User: The target is a DNA-binding protein from Polynucleobacter.

Target sequence: MSQEKQEHRLPSPISNPENTVFLEAAQNNQLVLKHCNACKEVHYYPRTICPHCGSDDTTWVNSDGVGEIYSYTVMRRGVEVPFAMAYVRLTEGISLLTHLTNCDFDSIRVGQKVKVIFQETQDGQKTHLFEPL

Starting minibinder: GKHEERAFQMLFQQMFFKHFASARELYEFAKNFLRNMGLKREARMLKRLYRELRKAGFSFEEFQRAFFELLVFFREEFARRNQ

The two are predicted to dock like this:
């Protein structure tokens, strides 16, 4: 049971100085985004330097983790366990690439409302995924 | 075949958790991946998209989204041809 479950877990993210807070928040089931105080834009893939304007005046903000599916694909052939990847547009106005789970892959549709959840990856570090709302 | 589908799986998963610093870095990664798979036409199409989006002033997030959609299209076309 646990060995089979581990074989189907997602690969773990690579920790670095830019994403430490993001990964720690994930361990507490919280999605955080980076906000730039200079240009007032939010971004995903947390960066030390704002990718929009180049400022280093950035802060972390909590996300409600609610959004809708913008595009998706389901991988069935050549994989041990089928999985779904999606670009989810968050209510905060940005999109992120993620996995969809806890759903019937045949019923996924563009525009479907989704919310964030967190699951352990292979090394025990949690990562965000999204499920139908 | 099965090898190519696993390669696309790895590509999408690496896009999920790999931290690219720029649209150029993402483009070079995806282009080299496609070329290593022998998908030269697809790499050329990705290059065209990259140039057009750069000229249009797209943000890094917009590059990521557009690249994901094109790679999904390539994977779906590849799967259809190999049925």
């Amino acid at each position: 049971m646990s060995q089979e479950k581990q074989e189907h877990r997602l690969p773990s993210p690579i920790s670095n100085p830019e994403n430490t807070v993001f990964l720690e928040a994930a361990q507490n089931n919280q999605l955080v985004l980076k906000h730039c105080n200079a240009c007032k834009e939010v971004h995903y893939y947390p960066r030390t330097i704002c990718p929009h304007c180049g400022s280093d005046d950035t802060t972390w903000v909590n996300s409600d983790g609610v959004g809708e599916i913008y595009s998706y694909t389901v991988m069935r052939r050549g994989v041990e366990v089928p999985f779904a990847m999606a670009y989810v547009r968050l209510t905060e106005g940005i999109s992120l690439l993620t996995h969809l789970t806890n759903c019937d892959f045949d019923s996924i549709r563009v525009g479907q409302k989704v919310k964030v959840i967190f699951q352990e990856t292979q090394d025990g570090q949690k990562t965000h995924l999204f499920e139908p709302l | 075949g099965k090898h190519e589908e696993r390669a696309f799986q790895m590509l999408f998963q690496q896009m999920f958790f790999k931290h690219f610093a720029s649209a150029r870095e993402l483009y070079e990664f995806a282009k080299n991946f496609l070329r290593n798979m022998g998908l030269k036409r697809e790499a050329r199409m990705l290059k065209r998209l990259y140039r057009e989006l750069r000229k249009a002033g797209f943000s890094f997030e917009e590059f990521q989204r557009a690249f994901f959609e094109l790679l999904v299209f390539f994977r779906e076309e590849f799967a259809r041809r190999n049925q």

All structures and binding effects here are computational predictions, not measurements. Is R6E+E61K predicted to be a neutral change for binding?

Advisor: No, it's predicted to be detrimental. The binder's Arg6 has no steady target contact, while its Glu61, in helix 4, rests against the target's Ile94 and Ser95. With both charges reversed, the design has no reliable placement on the target, and either mutation could be responsible.

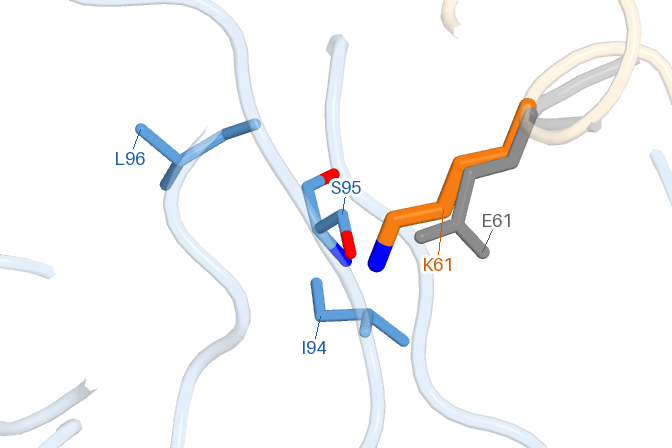
E61K overlaid on the parent's pose, with the old side chain gray, the new one orange, and target Ile94, Ser95 and Leu96 blue. Here and below, any dashes link polar atoms that lie close in one sampled model; only those that persist from model to model count as bonds in the text.

User: Does M15Q+F17I+F20E give stronger predicted binding than the parent, the best design so far?

Advisor: No, predicted binding weakens. The parent's Met15 meets target Leu97, its Phe17 covers target Pro11 and Pro13, and its Phe20 grazes target Arg47. Reduced nonpolar contact may be the cost, but no dependable pose emerges to show it.

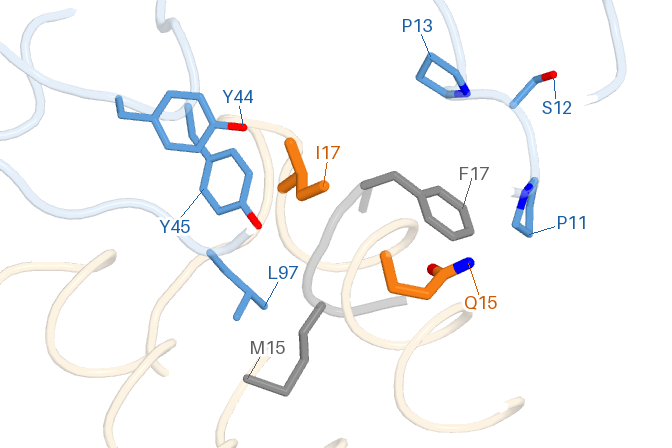
F17I and M15Q on the parent's pose, with target Pro11, Pro13, Tyr45 and Leu97.

User: Is Q9N+F68Y expected to reduce binding?

Advisor: Yes, a reduction is predicted. Binder Gln9 lies against target Val79 and Phe83, and binder Phe68 sits among target Thr73, Met85, Tyr87 and Leu97. Asparagine shortens the reach, and tyrosine's hydroxyl may suit that largely nonpolar patch poorly, though the new contacts are uncertain.

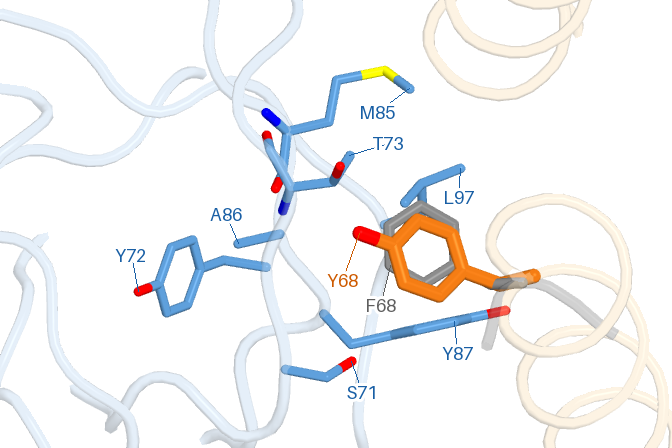
F68Y among target Thr73, Met85, Tyr87 and Leu97.

User: What's the predicted effect of E61D on binding?

Advisor: Neutral. The binder's glutamate leans on target Ile94 and Ser95, whereas the shorter aspartate keeps the charge but only brushes target Tyr44 and Ser95. That suggests the original packing contributes little. The parent stays.

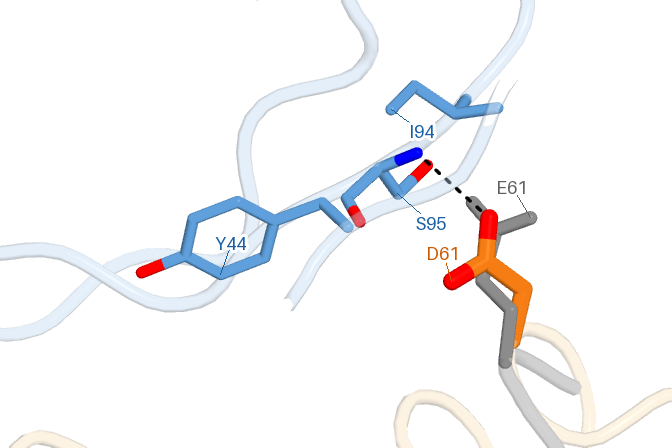
E61D beside target Tyr44, Ile94 and Ser95.

User: Is M15I neutral as far as modelled binding goes?

Advisor: No, it's modelled as detrimental. Met15, in the binder's first helix, reaches target Leu97, but the mutant finds no convincing pose. Both side chains are hydrophobic, so methionine's length and flexibility may matter here.

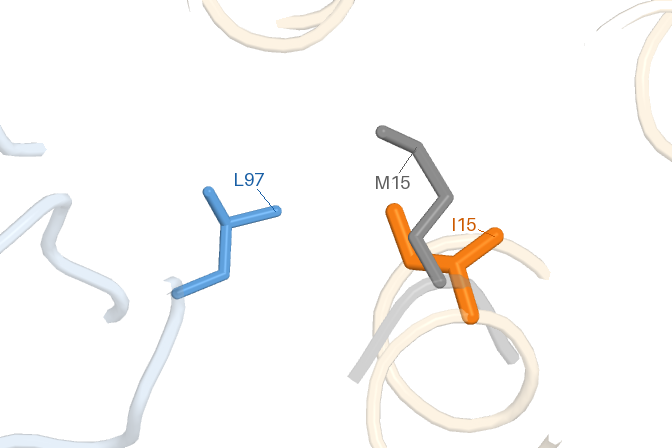
M15I next to target Leu97.

User: Does F20W+E61I bring stronger predicted binding than the parent's?

Advisor: No, it's predicted to be weaker. The mutations enlarge the binder's loop residue near target Arg47 and remove its charge beside target Ile94 and Ser95. The new arrangement is uncertain, so contacts don't explain the decline.

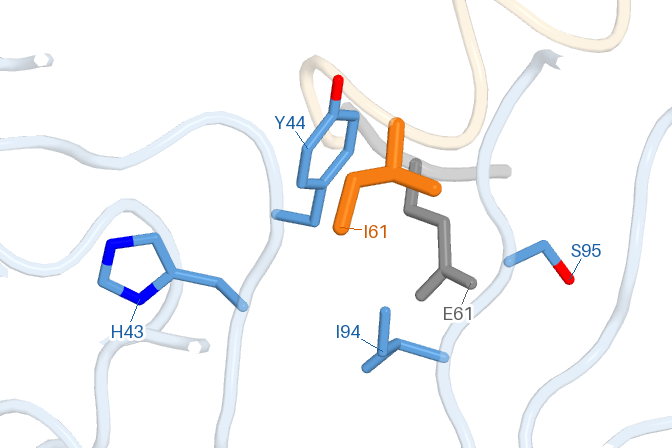
E61I with target His43, Tyr44, Ile94 and Ser95.

User: Does F20D+R75I reduce computed binding?

Advisor: Yes, computed binding falls. Binder Phe20 only skims target Arg47, while binder Arg75 lies along target Met75. Aspartate could in principle pair with the target's arginine, but no trustworthy pose supports that, and isoleucine may be too short to reach the methionine.

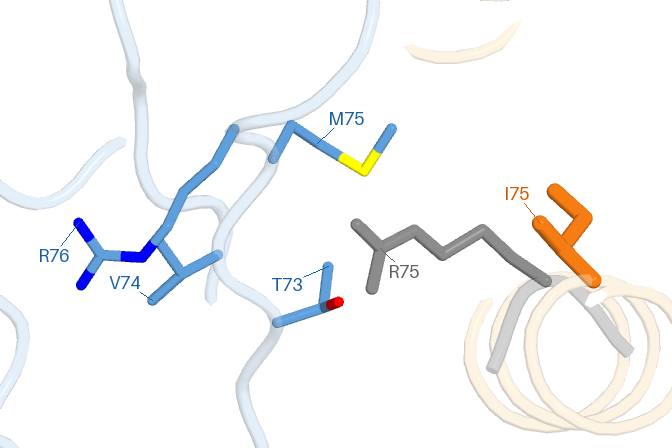
R75I on the parent's pose, with target Thr73, Val74, Met75 and Arg76.

User: What's the predicted effect of F16R+V72I?

Advisor: Positive, and this design becomes the parent. Binder Phe16, in helix 1, contacts target Met85, Leu97, Thr98, His99 and His128. Arginine keeps the last three and adds hydrogen bonds to target Thr98, His99, Thr127 and the His128 backbone, while its own backbone bonds to target Tyr44. The site seems to offer polar partners that a phenyl ring cannot use.

Binder Ile72 touches target Thr73, as valine does, and binder His19 gains a hydrogen bond to the target's Tyr44 backbone. The contacts point to the arginine, but the mutations aren't tested separately.

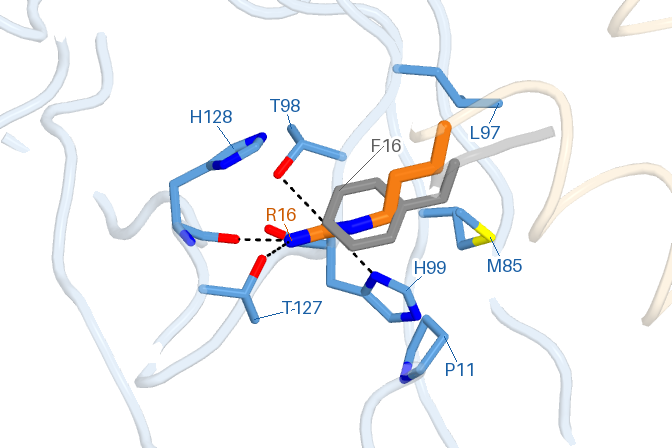
F16R among target Met85, Leu97, Thr98, His99, Thr127 and His128.

User: Is R16Y+Q64I+R75I predicted to be neutral?

Advisor: No, it's predicted to be highly detrimental, with no settled pose. Tyrosine cannot reproduce the hydrogen bond network of binder Arg16. However, the binder's Gln64 also meets target Tyr87, and its Arg75 contacts target Met75 and the Arg77 backbone, so several losses may combine.

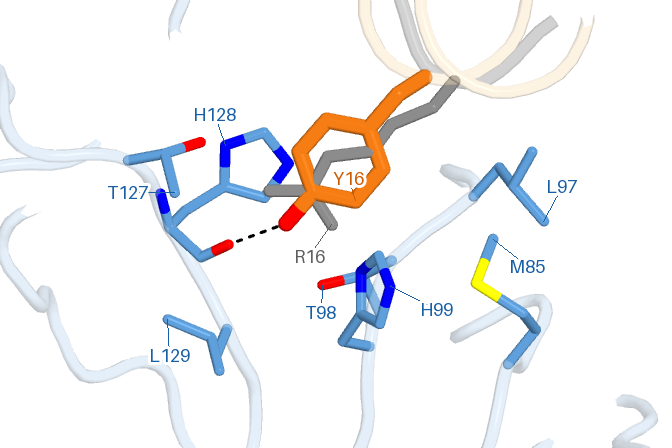
R16Y with target Thr98, His99, Thr127 and His128.

User: Is F17L+H19F expected to bind more strongly than the parent?

Advisor: No, weaker binding is expected. Binder Phe17 touches target Pro11, Pro13 and Tyr45. The binder's loop residue His19 nestles among target His43, Tyr44, Tyr45, Arg47 and Pro51, bonding to the Tyr44 backbone. Losing histidine's polar ring may hurt, but the mutant can't be placed reliably.

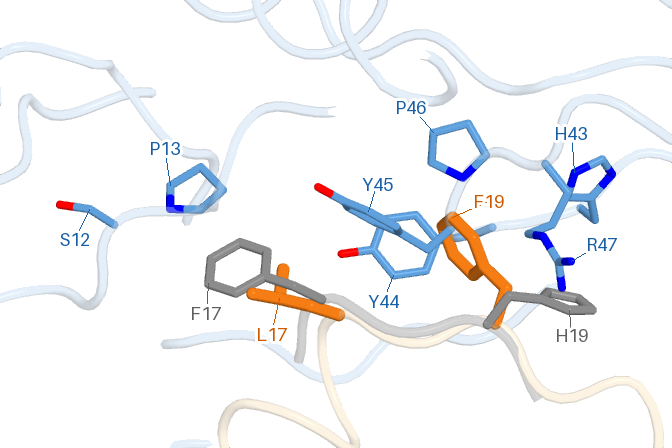
H19F and F17L on the parent's pose, with target Pro13, His43, Tyr44, Tyr45 and Arg47.

User: Does E5H reduce predicted binding?

Advisor: Yes, predicted binding drops, and the pose becomes uncertain. Binder Glu5 hardly reaches target Gly78, so direct contacts don't explain this. Its negative charge may be useful near target Arg77.

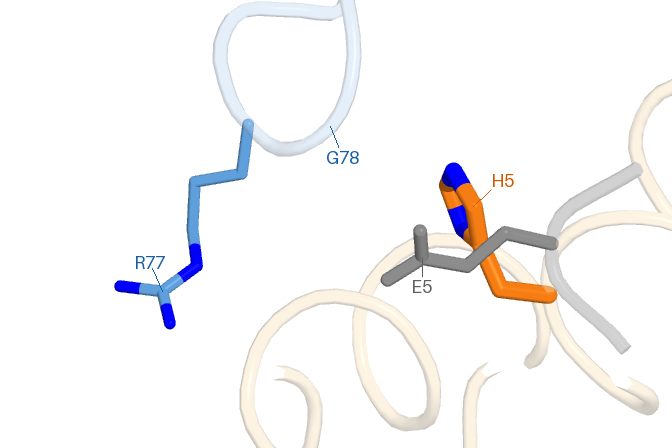
E5H on the parent's pose, near target Arg77 and Gly78.

User: How does F68I affect modelled binding?

Advisor: Negatively. Phe68, in the binder's helix 4, spans target Tyr72, Met85, Tyr87 and Leu97, while isoleucine reaches only target Thr73 and Tyr87. The broad ring probably fills this hydrophobic patch better than a smaller, branched side chain.

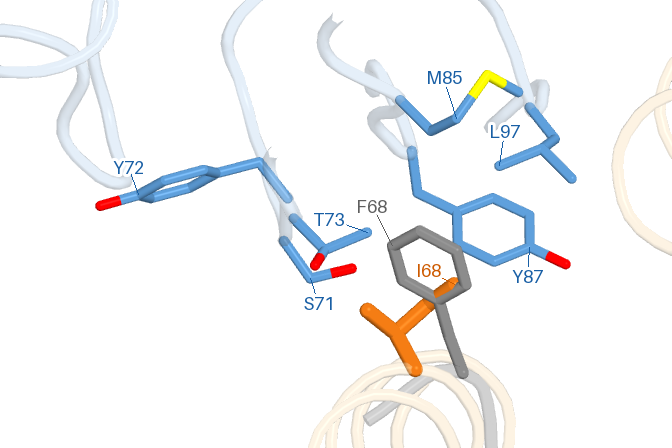
F68I amid target Tyr72, Thr73, Met85, Tyr87 and Leu97.

User: Is F17V+R65Y a neutral change in the predictions?

Advisor: No, predicted binding suffers badly. Valine offers less surface than binder Phe17 to target Pro11, Pro13 and Tyr45. Tyrosine puts a rigid ring where the binder's flexible Arg65 meets target Tyr70 and Ser71. Either could hurt, and there is no credible pose to distinguish them.

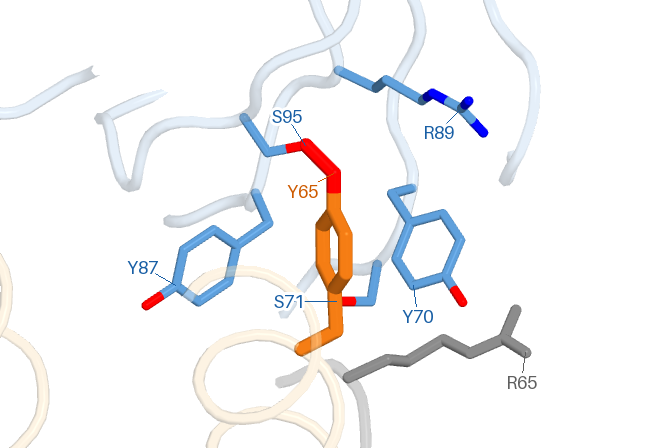
R65Y beside target Tyr70, Ser71 and Tyr87.

User: Does R16K+E62I strengthen predicted binding over the parent?

Advisor: No, it's predicted to be much weaker, with no clear placement. Lysine retains the charge of binder Arg16 but lacks its branched array of hydrogen bond donors. Since binder Glu62 only grazes target Tyr70, losing the arginine is the likelier cause, though that is unproven.

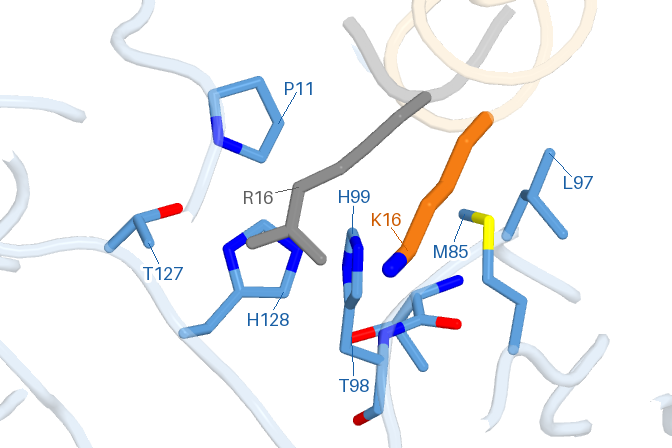
R16K on the parent's pose, with target Thr98, His99, Thr127 and His128.

User: Is Q13M+F17I+E61Y expected to reduce binding?

Advisor: Yes, a large reduction is expected. The parent's Gln13 and Phe17 both touch target Pro11, and its Glu61 now makes a salt bridge with target Arg89 and a hydrogen bond to target Ser95. Tyrosine cannot keep that bridge, but three mutations and an unresolved pose leave the cause open.

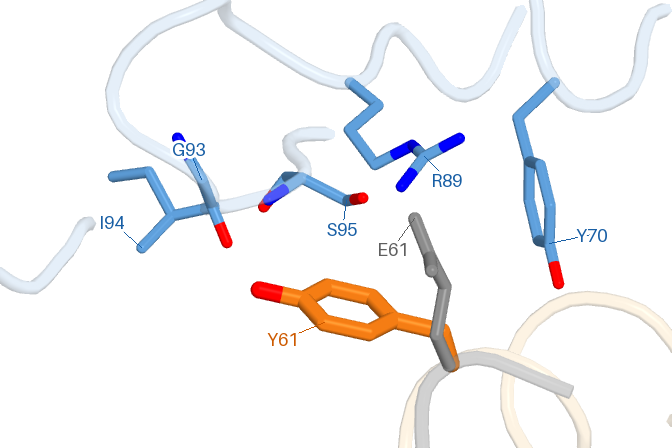
E61Y on the parent's pose, with target Tyr70, Arg89 and Ser95.

User: What's the computed effect of Q13V on binding?

Advisor: Positive, and strongly so, making this the new parent. Binder Gln13, in helix 1, touches only target Pro11, while valine also meets target Phe83. A compact nonpolar side chain plausibly fits better between those rings.

The pose shifts too. Binder Glu5 reaches target Arg77, and binder Gln9 gains target Met75 and a hydrogen bond to the Arg77 backbone. Meanwhile, binder Met15 leaves target Leu97, and binder Arg16 loses its backbone bond to target Tyr44 and its packing against target His99. The benefit may thus partly reflect how the whole helix sits.

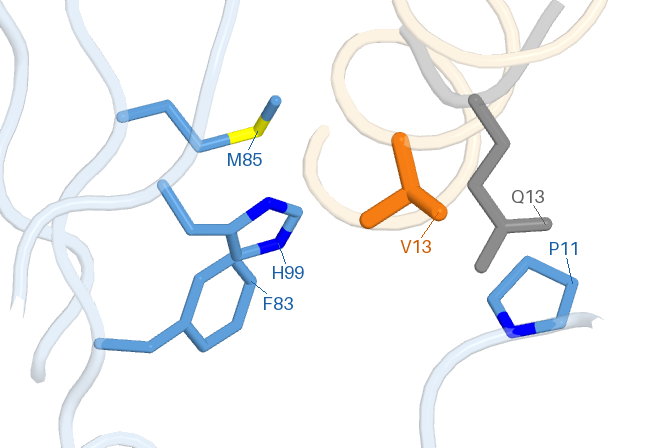
Q13V with target Pro11, Phe83, Met85 and His99.

User: Is H19P+K40R+Q64H neutral for predicted binding?

Advisor: No, it's predicted to be very detrimental. Binder His19 rests on target Tyr45 and hydrogen bonds through its backbone to target Arg47, an arrangement that rigid proline could distort. Binder Gln64 contacts target Tyr87, while binder Lys40 has no steady target partner. Without a reliable pose, proline is only a suspect.

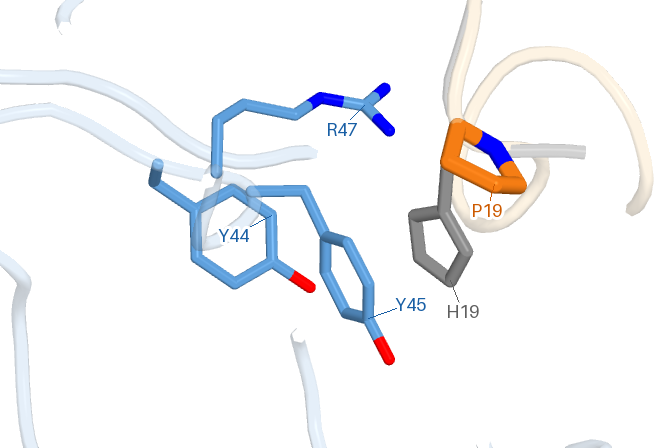
H19P on the parent's pose, beside target Tyr44, Tyr45 and Arg47.

User: Does F17Q+E61V+R65I bring about stronger predicted binding than the parent's?

Advisor: Yes, stronger binding is predicted, and all three mutations carry forward. Binder Gln17 keeps phenylalanine's contact with target Pro11, adds target Ile14 and hydrogen bonds to the target's Ser12 backbone. Binder Val61 still touches target Ser95, though it gives up glutamate's hydrogen bonds there and the contact with target Ile94. Binder Ile65 retains target Tyr70 and Tyr87 and adds Ser71.

Elsewhere, binder Met15 regains target Leu97 and binder Gln64 bonds to target Ser95, while binder Phe20 loses a backbone bond to target Arg47. Compact nonpolar residues may let helix 4 settle better against the target's strands.

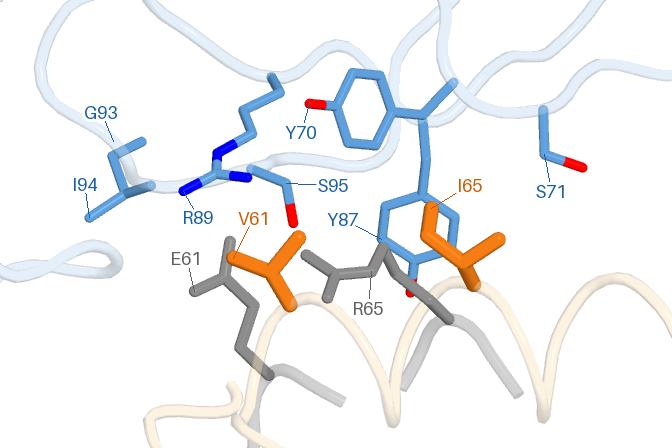
E61V and R65I with target Tyr70, Ser71, Tyr87 and Ser95.

User: Does V61E+I65R reduce modelled binding?

Advisor: Yes, modelled binding falls sharply, and the pose changes. Binder Val61's contact with target Ser95 gives way to a glutamate with no steady partner. Binder Ile65's packing against target Tyr70, Ser71 and Tyr87 gives way to an arginine that just brushes target Tyr87 and Leu97. Because binder Gln17 remains, the nonpolar pair evidently matters in this design, though each one's share is unknown.

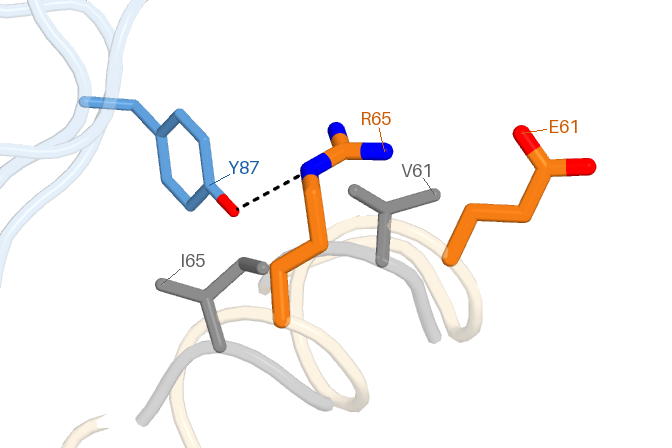
I65R and V61E near target Tyr87, with the parent laid onto the new pose.

User: Which design is best overall?

Advisor: The one carrying Q13V+F16R+F17Q+E61V+R65I+V72I. It is predicted to bind far better than the start, and its interface is modelled with confidence.

Final sequence: GKHEERAFQMLFVQMRQKHFASARELYEFAKNFLRNMGLKREARMLKRLYRELRKAGFSFVEFQIAFFELLIFFREEFARRNQ

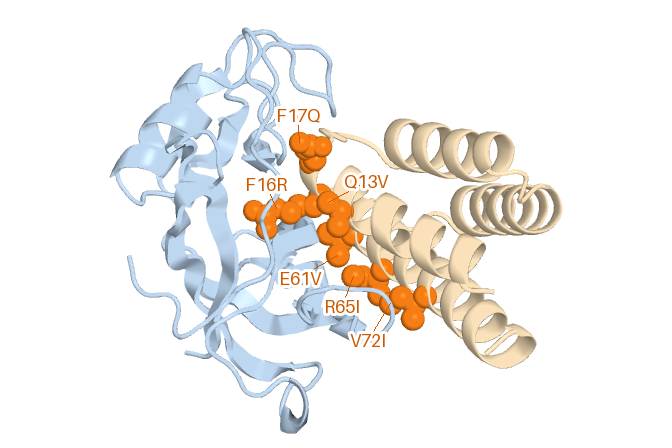
The whole final complex, with the target pale blue, the binder pale orange, and side chains that differ from the start as orange spheres.

User: What does this target want from a binder?

Advisor: The predictions favor two helices with closely fitting nonpolar side chains, edged by specific polar contacts. In binder helix 1, the clearest gain is valine at 13, against target Pro11 and Phe83. Arginine is favored at 16, bonding to target Thr98, His99, Thr127 and His128, although it is only ever changed alongside other residues. Methionine at 15 suits target Leu97, glutamate at 5 pairs with target Arg77, and glutamine at 17 can bond to the target's Ser12 backbone. In the following loop, binder His19 holds target Tyr45 and Arg47.

In binder helix 4, the predictions favor phenylalanine at 68, over target Tyr87 and Leu97, and compact hydrophobic residues at 61 and 65 together, facing target Ser95, Tyr70 and Tyr87.

On the binder, they argue against isoleucine at 15 or 68, histidine at 5, and restoring the charged pair at 61 and 65. More tentatively, since the evidence comes from combined mutations, they disfavor lysine or tyrosine at 16 and replacing His19 or Arg75.